# A nanobody against a heme-binding protein from Alteromonadales

The target is a heme-binding protein from Alteromonadales, or possibly one domain of it.

Target sequence: MQLAKAKQLVSKAQQAATRDGFNISVAVVDTAGLLVFFSRMDNTALGTIDVAIKKARTAALFHADSKDLGEMARAGSELYTLELTNDGMISFGGGLVIRDKEGQVIGGLGVAGATLHADEKLAQEALYG

Starting nanobody: QVQLQESGGGLVQAGGSLRLSCAASGTGFRPNRMGWYRQAPGKEREFVATITLSGSTYYADSVKGRFTISRDNAKNTVYLQMNSLKPEDTAVYYCAVDVLSIERGGVSDRYWGQGTQVTVSS

The site spans helices, loops and strands, including target residues 61–82, 96–103 and 124–128. Numbering is sequential along each chain and follows no antibody scheme. All structures and changes in binding described here are computed, and none has been checked by measurement.

Each step makes substitutions in the nanobody and compares the result with the parent sequence, the best design up to that point. Only improvements are carried forward.

## The three CDRs and their partners

Tyr58→Asp in CDR2 with Leu100→Gly in CDR3 gives a large predicted loss. In the parent, Tyr58 hydrogen-bonds to target Gln124 and rests against Tyr128, while Leu100 meets target Asp68 and Met72. The variant cannot be placed reliably, perhaps because both packing surfaces are gone.

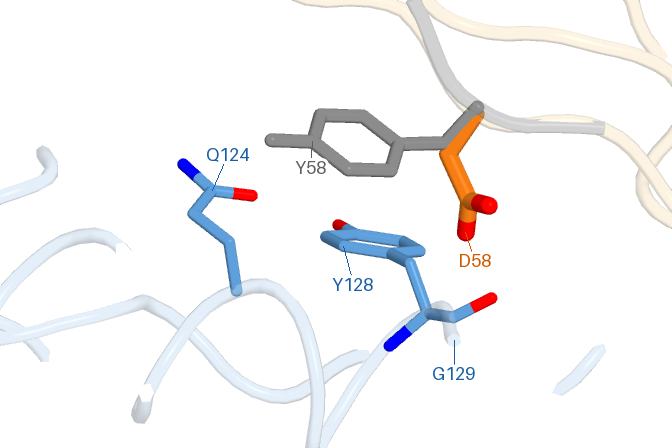
Tyr58→Asp, overlaid on the parent's pose near target Gln124 and Tyr128, with the old side chain gray, the new one orange and target residues blue. These views use one predicted model apiece and draw its polar contacts as dashes; the discussion ignores those that don't recur across predictions.

Asn32→Gly in CDR1 with Gly106→Ala in CDR3 is predicted to strengthen binding and becomes the parent. Position 32 only grazes target Asp68 in either form, but the new methyl at 106 reaches target Leu82. Binder Ser54 and Ser108 also gain hydrogen bonds, to target Lys67 and the His63 backbone respectively. Either substitution could be responsible.

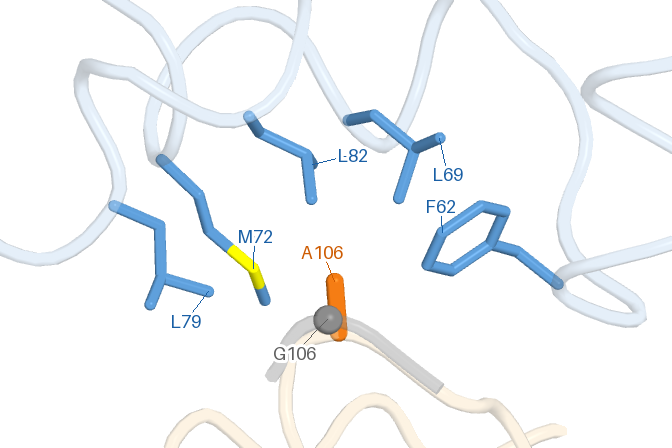
Gly106→Ala among target Phe62, Leu69, Met72, Leu79 and Leu82.

Tyr59→His in CDR2 with Asp98→Gly in CDR3 makes a far poorer predicted binder. Tyr59 hardly reaches target Tyr128, whereas Asp98 forms a salt bridge with target Arg99. No dependable pose emerges, and removal of the carboxylate is the likelier cause.

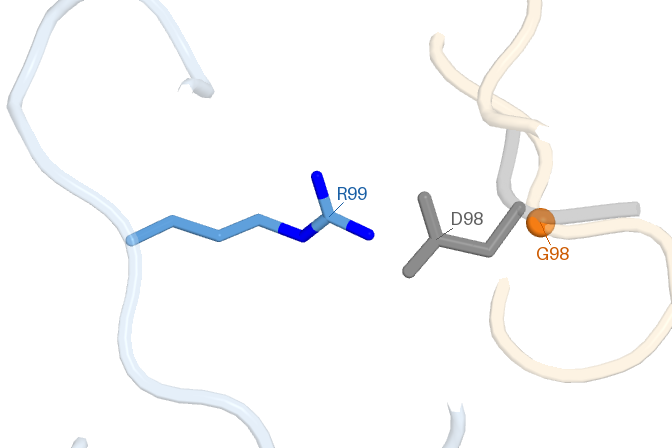
Asp98→Gly beside target Arg99.

Tyr58→Arg with Ser108→Leu is strongly deleterious in the prediction. The Tyr58 ring lies on target Gln124 and Tyr128. Ser108, in CDR3, pairs its backbone with that of target Phe62, hydrogen-bonds to the His63 backbone and sits against Ala64. Leucine may crowd this close approach, although the model yields no reliable complex to inspect.

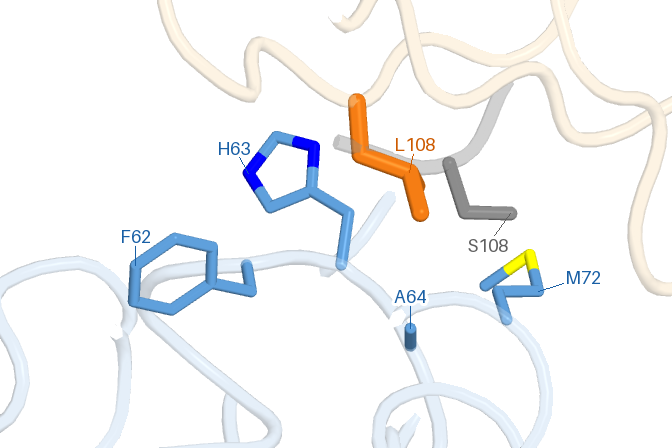
Ser108→Leu near target Phe62, His63 and Ala64.

Ile102→Val with the reversion Ala106→Gly is superior by the score and becomes the parent. The shorter valine still meets target Met72, Glu78 and Leu79, while position 106 gives up its packing on Leu82. The contacts do not explain the gain, but they suggest that the methyl at 106 is dispensable.

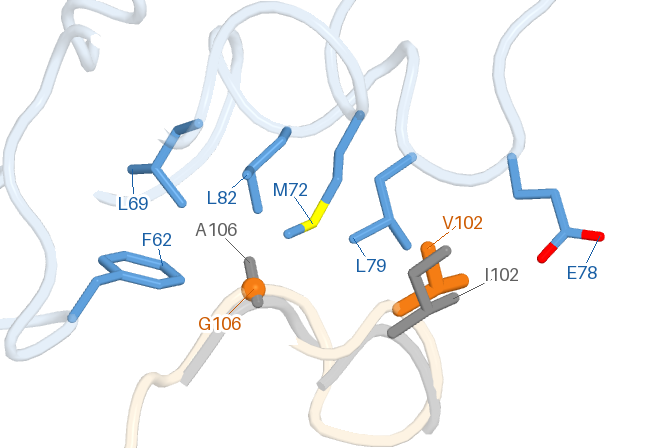
Ala106→Gly and Ile102→Val near target Met72, Glu78, Leu79 and Leu82.

## Charged and polar contacts

Arg30→Tyr in CDR1 with Arg110→Asn in CDR3 is predicted to weaken binding. Asn110 still lies against target Arg99 without placing a second positive charge there, but tyrosine cannot reproduce Arg30's salt bridge to target Glu71. The lost bridge plausibly outweighs any relief from repulsion.

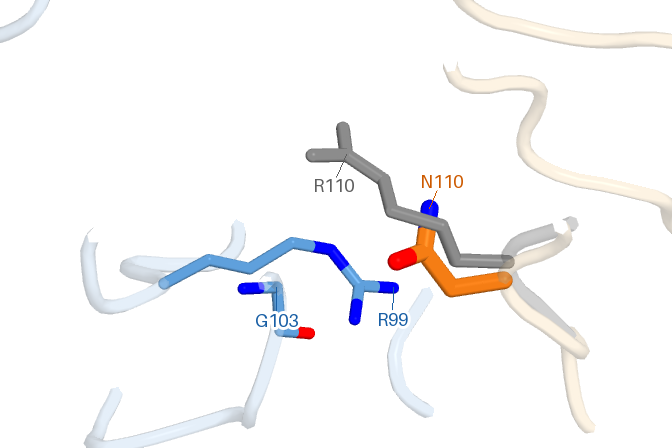
Arg110→Asn near target Arg99 and Gly103.

Arg33→Leu in CDR1 with Ser108→Thr brings a large predicted loss, with no trustworthy pose. Arg33 pairs with target Asp65, hydrogen-bonds to Gln124 and lies on Tyr128; leucine could supply only the packing. Threonine keeps the hydroxyl at 108 but adds a branch next to the backbone pairing, so both changes are suspect.

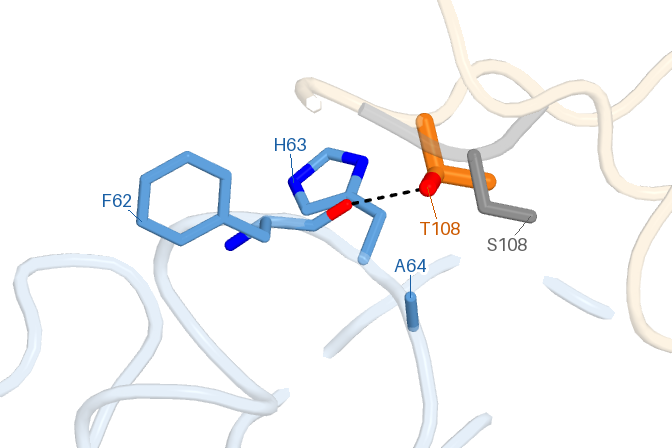
Ser108→Thr beside target Phe62, His63 and Ala64.

Arg30→Lys with Asp98→Pro is far inferior by the score. Lysine retains the charge that pairs with target Glu71, while proline removes the partner of target Arg99 and constrains the start of CDR3. The pose is again uncertain, as it is with Gly98, which points toward position 98.

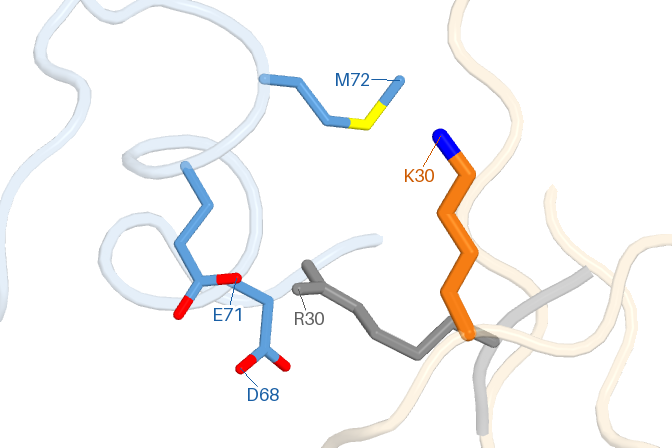
Arg30→Lys near target Asp68, Glu71 and Met72.

Ser54→Asn in CDR2, with Ser101→Asp and Ser108→Asn in CDR3, is predicted to weaken binding greatly. Position 54 loses its hydrogen bond to target Lys67, position 101 its faint contact with Met72, and position 108 its hold on Phe62 and Ala64. Polarity alone does not seem enough to replace these serines.

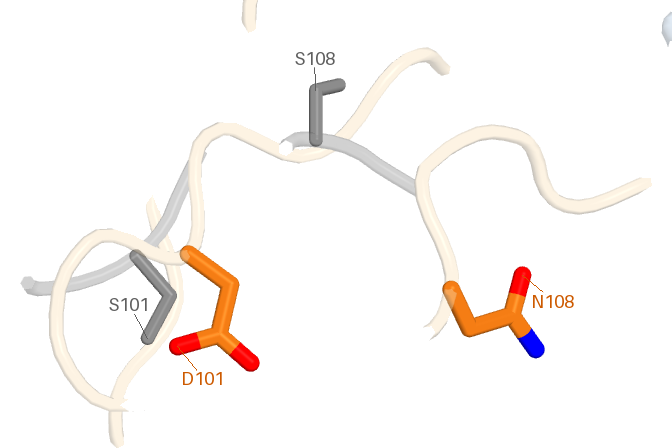
Ser108→Asn and Ser101→Asp, with the parent overlaid on the variant's pose and no target residue near enough to draw.

## CDR2 and the target's C-terminal helix

Thr50→His, Leu53→Ala and Tyr58→Phe together make a much poorer predicted binder. His50 stays against target Tyr128 and gains a hydrogen bond to Gln124, while binder Arg33 switches its hydrogen bond from Gln124 to Tyr128. Ala53 is too short to pack on target Asp68, and Phe58 keeps only the Gln124 contact. The new polar contacts apparently fail to repay the lost packing.

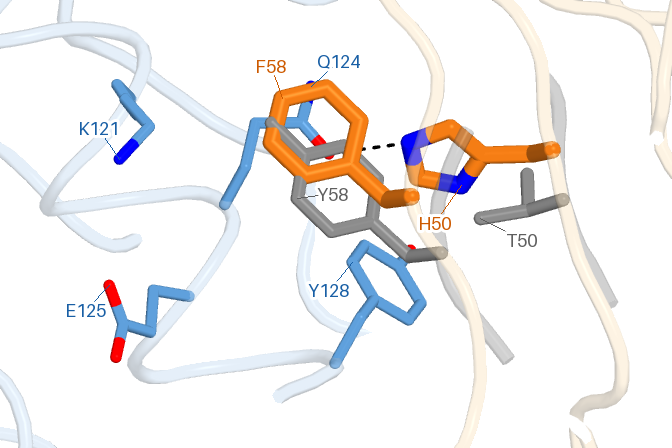
Tyr58→Phe and Thr50→His near target Gln124 and Tyr128.

## CDR3 and the nonpolar patch around Phe62

Gly105→Leu, Gly106→Ile and Ser108→Ile produce a large predicted loss. Leu105 packs broadly on target Leu69, Met72, Ala73, Leu79 and Leu82, where glycine makes little contact. However, Ile106 only brushes the surface, Ile108 loses the backbone pairing with Phe62, and binder Arg30 parts from target Glu71. Filling the patch appears to displace the rest of the interface.

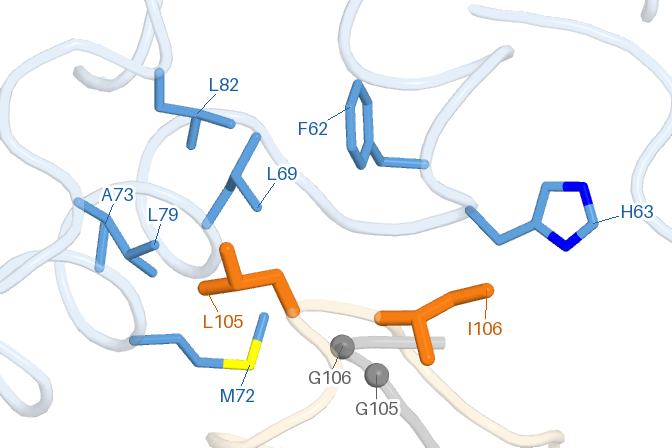
Gly105→Leu and Gly106→Ile near target Phe62, Leu69, Met72 and Leu82, with the parent overlaid on the variant's pose.

Gly106→Ile with Ser108→Tyr is predicted to be highly deleterious. Ile106 now packs on target Phe62 and Leu79, and Tyr108 stays against Ala64. Yet the backbone pairing disappears, along with Arg30's bridge to target Glu71 and Leu100's contact with target Asp68. The added bulk may again shift the binder.

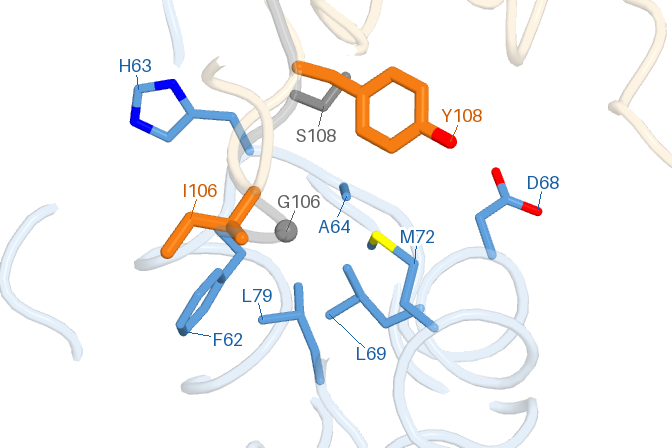
Ser108→Tyr and Gly106→Ile near target Phe62, Ala64 and Leu79.

Val107→Met with Ser108→Ile is much inferior by the score. Methionine extends the packing from target Phe62 to His63, and Ile108 keeps both the backbone pairing and the Ala64 contact. Binder Asp98, however, loses its bridge to target Arg99. Preserving the backbone pairing is evidently not sufficient.

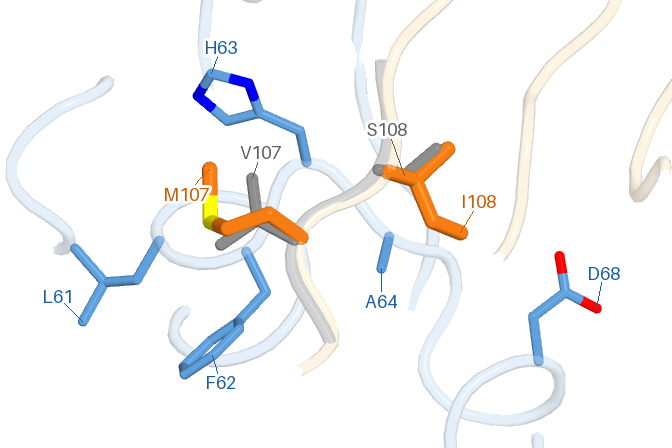
Ser108→Ile and Val107→Met near target Phe62, His63 and Ala64.

Ser101→Gly with Val107→Gly gives a predicted loss. Position 101 contributes little contact either way, but Gly107 has no side chain to lay on target Phe62. Binder Ser108 also loses its backbone pairing, and Arg30 its salt bridge. Two more glycines may leave the loop too loose.

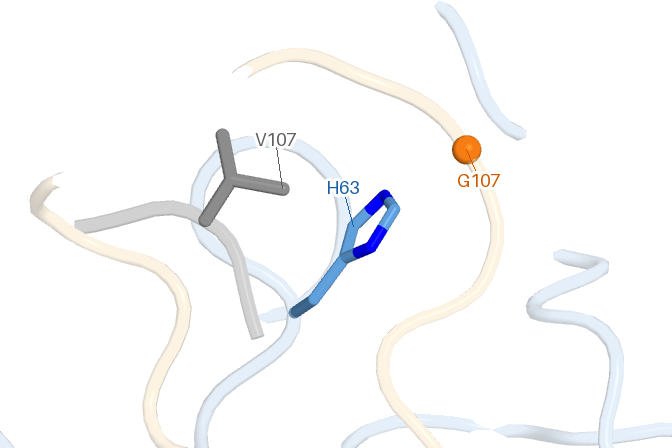
Val107→Gly near target His63, with the parent overlaid on the variant's pose.

Val99→Ala, Gly105→Tyr and Val107→Leu are predicted to be beneficial together and are carried into the parent. Binder position 99 has no lasting target contact in either form, and Tyr105, like glycine, only skims target Phe62, Leu79 and Leu82. Leu107 keeps the packing on Phe62 and may cover the ring better, but the contacts do not identify the source of the gain.

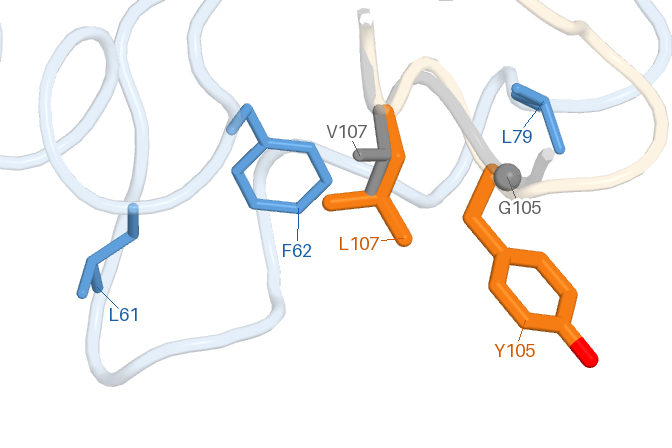
Gly105→Tyr and Val107→Leu near target Leu61, Phe62 and Leu79.

Tyr59→Gly with Leu107→Gly makes a poorer predicted binder. Position 59 remains marginal to target Tyr128, while position 107 loses its packing on Phe62 and binder Leu100 slips off target Met72. Binder Tyr105 settles on Phe62 and Ser108 gains hydrogen bonds, apparently without compensating. Both Gly107 variants thus argue for a nonpolar side chain here.

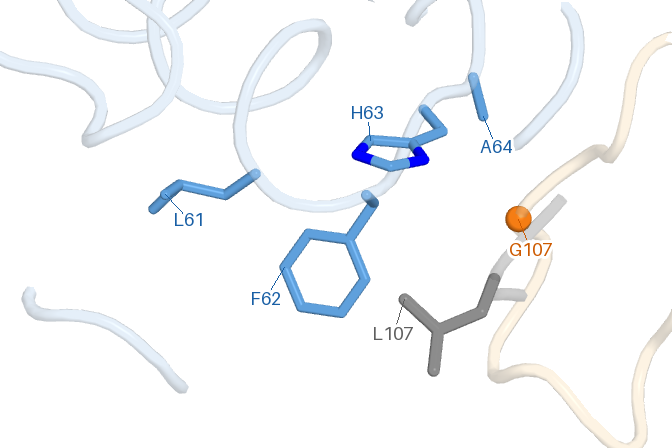
Leu107→Gly near target Phe62, His63 and Ala64.

## The surface around Asp65, Asp68 and Met72

Arg33→Val, Leu53→Pro and Val102→Asp are predicted to weaken binding sharply. Pro53 keeps the contact with target Asp68, but Val33 gives up arginine's interactions with target Asp65, Gln124 and Tyr128. Asp102 largely withdraws from target Met72, Glu78 and Leu79, a nonpolar and acidic setting that probably disfavors a carboxylate.

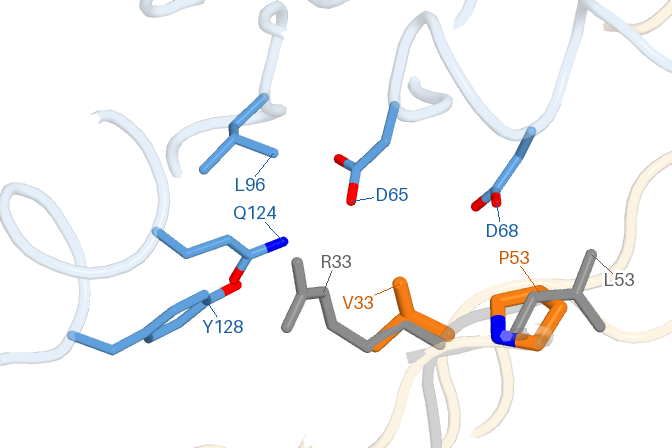
Arg33→Val and Leu53→Pro near target Asp65, Asp68, Gln124 and Tyr128.

Leu100→Ser with Gly106→Ile results in a large predicted loss. Ile106 packs extensively on target Phe62, Leu69, Met72, Leu79 and Leu82, but Ser100 cannot replace leucine against Asp68 and Met72. Binder Leu53 and Val102 also lose contact with target Asp68 and Met72, respectively. The new packing seems to come at the expense of its neighbors.

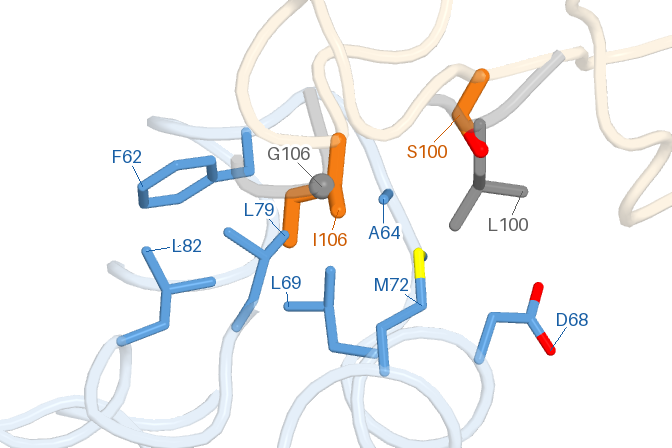
Gly106→Ile and Leu100→Ser near target Phe62, Asp68, Met72 and Leu82.

## The interface as a whole

The best design carries Asn32→Gly, Val99→Ala, Ile102→Val, Gly105→Tyr and Val107→Leu. It is a far better predicted binder than the starting nanobody, and its interface is modelled with confidence.

Final sequence: QVQLQESGGGLVQAGGSLRLSCAASGTGFRPGRMGWYRQAPGKEREFVATITLSGSTYYADSVKGRFTISRDNAKNTVYLQMNSLKPEDTAVYYCAVDALSVERYGLSDRYWGQGTQVTVSS

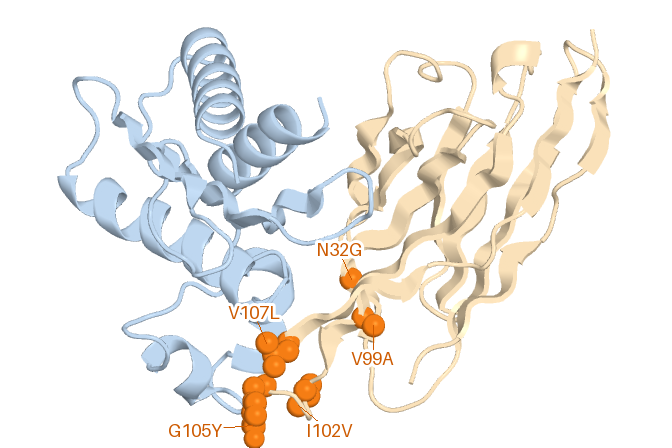
The final complex, with the target pale blue, the binder pale orange and side chains that differ from the start as orange spheres.

Because substitutions are always combined, preferences at single positions are inferences. The predictions favor complementary charges: binder Arg30 against target Glu71, Arg33 against Asp65, and Asp98 against Arg99. They favor medium-sized aliphatic side chains at binder positions 53, 100, 102 and 107, covering target Asp68, Met72, Leu79 and Phe62. Binder Thr50 and Tyr58 suit target Tyr128, and Ser54 suits target Lys67. A small serine is favored at binder position 108, where the backbones pair, since every variant replacing it shows a large predicted loss.

The changes to avoid are removing those charged partners, trimming position 100 or 107 to a very small residue, putting an acid at 102, and adding isoleucine at 106 or bulk at 108. In these models the target favors a CDR3 that lies closely along Phe62 with the surrounding salt bridges intact, and extra hydrophobic contact does not repay disturbing that arrangement.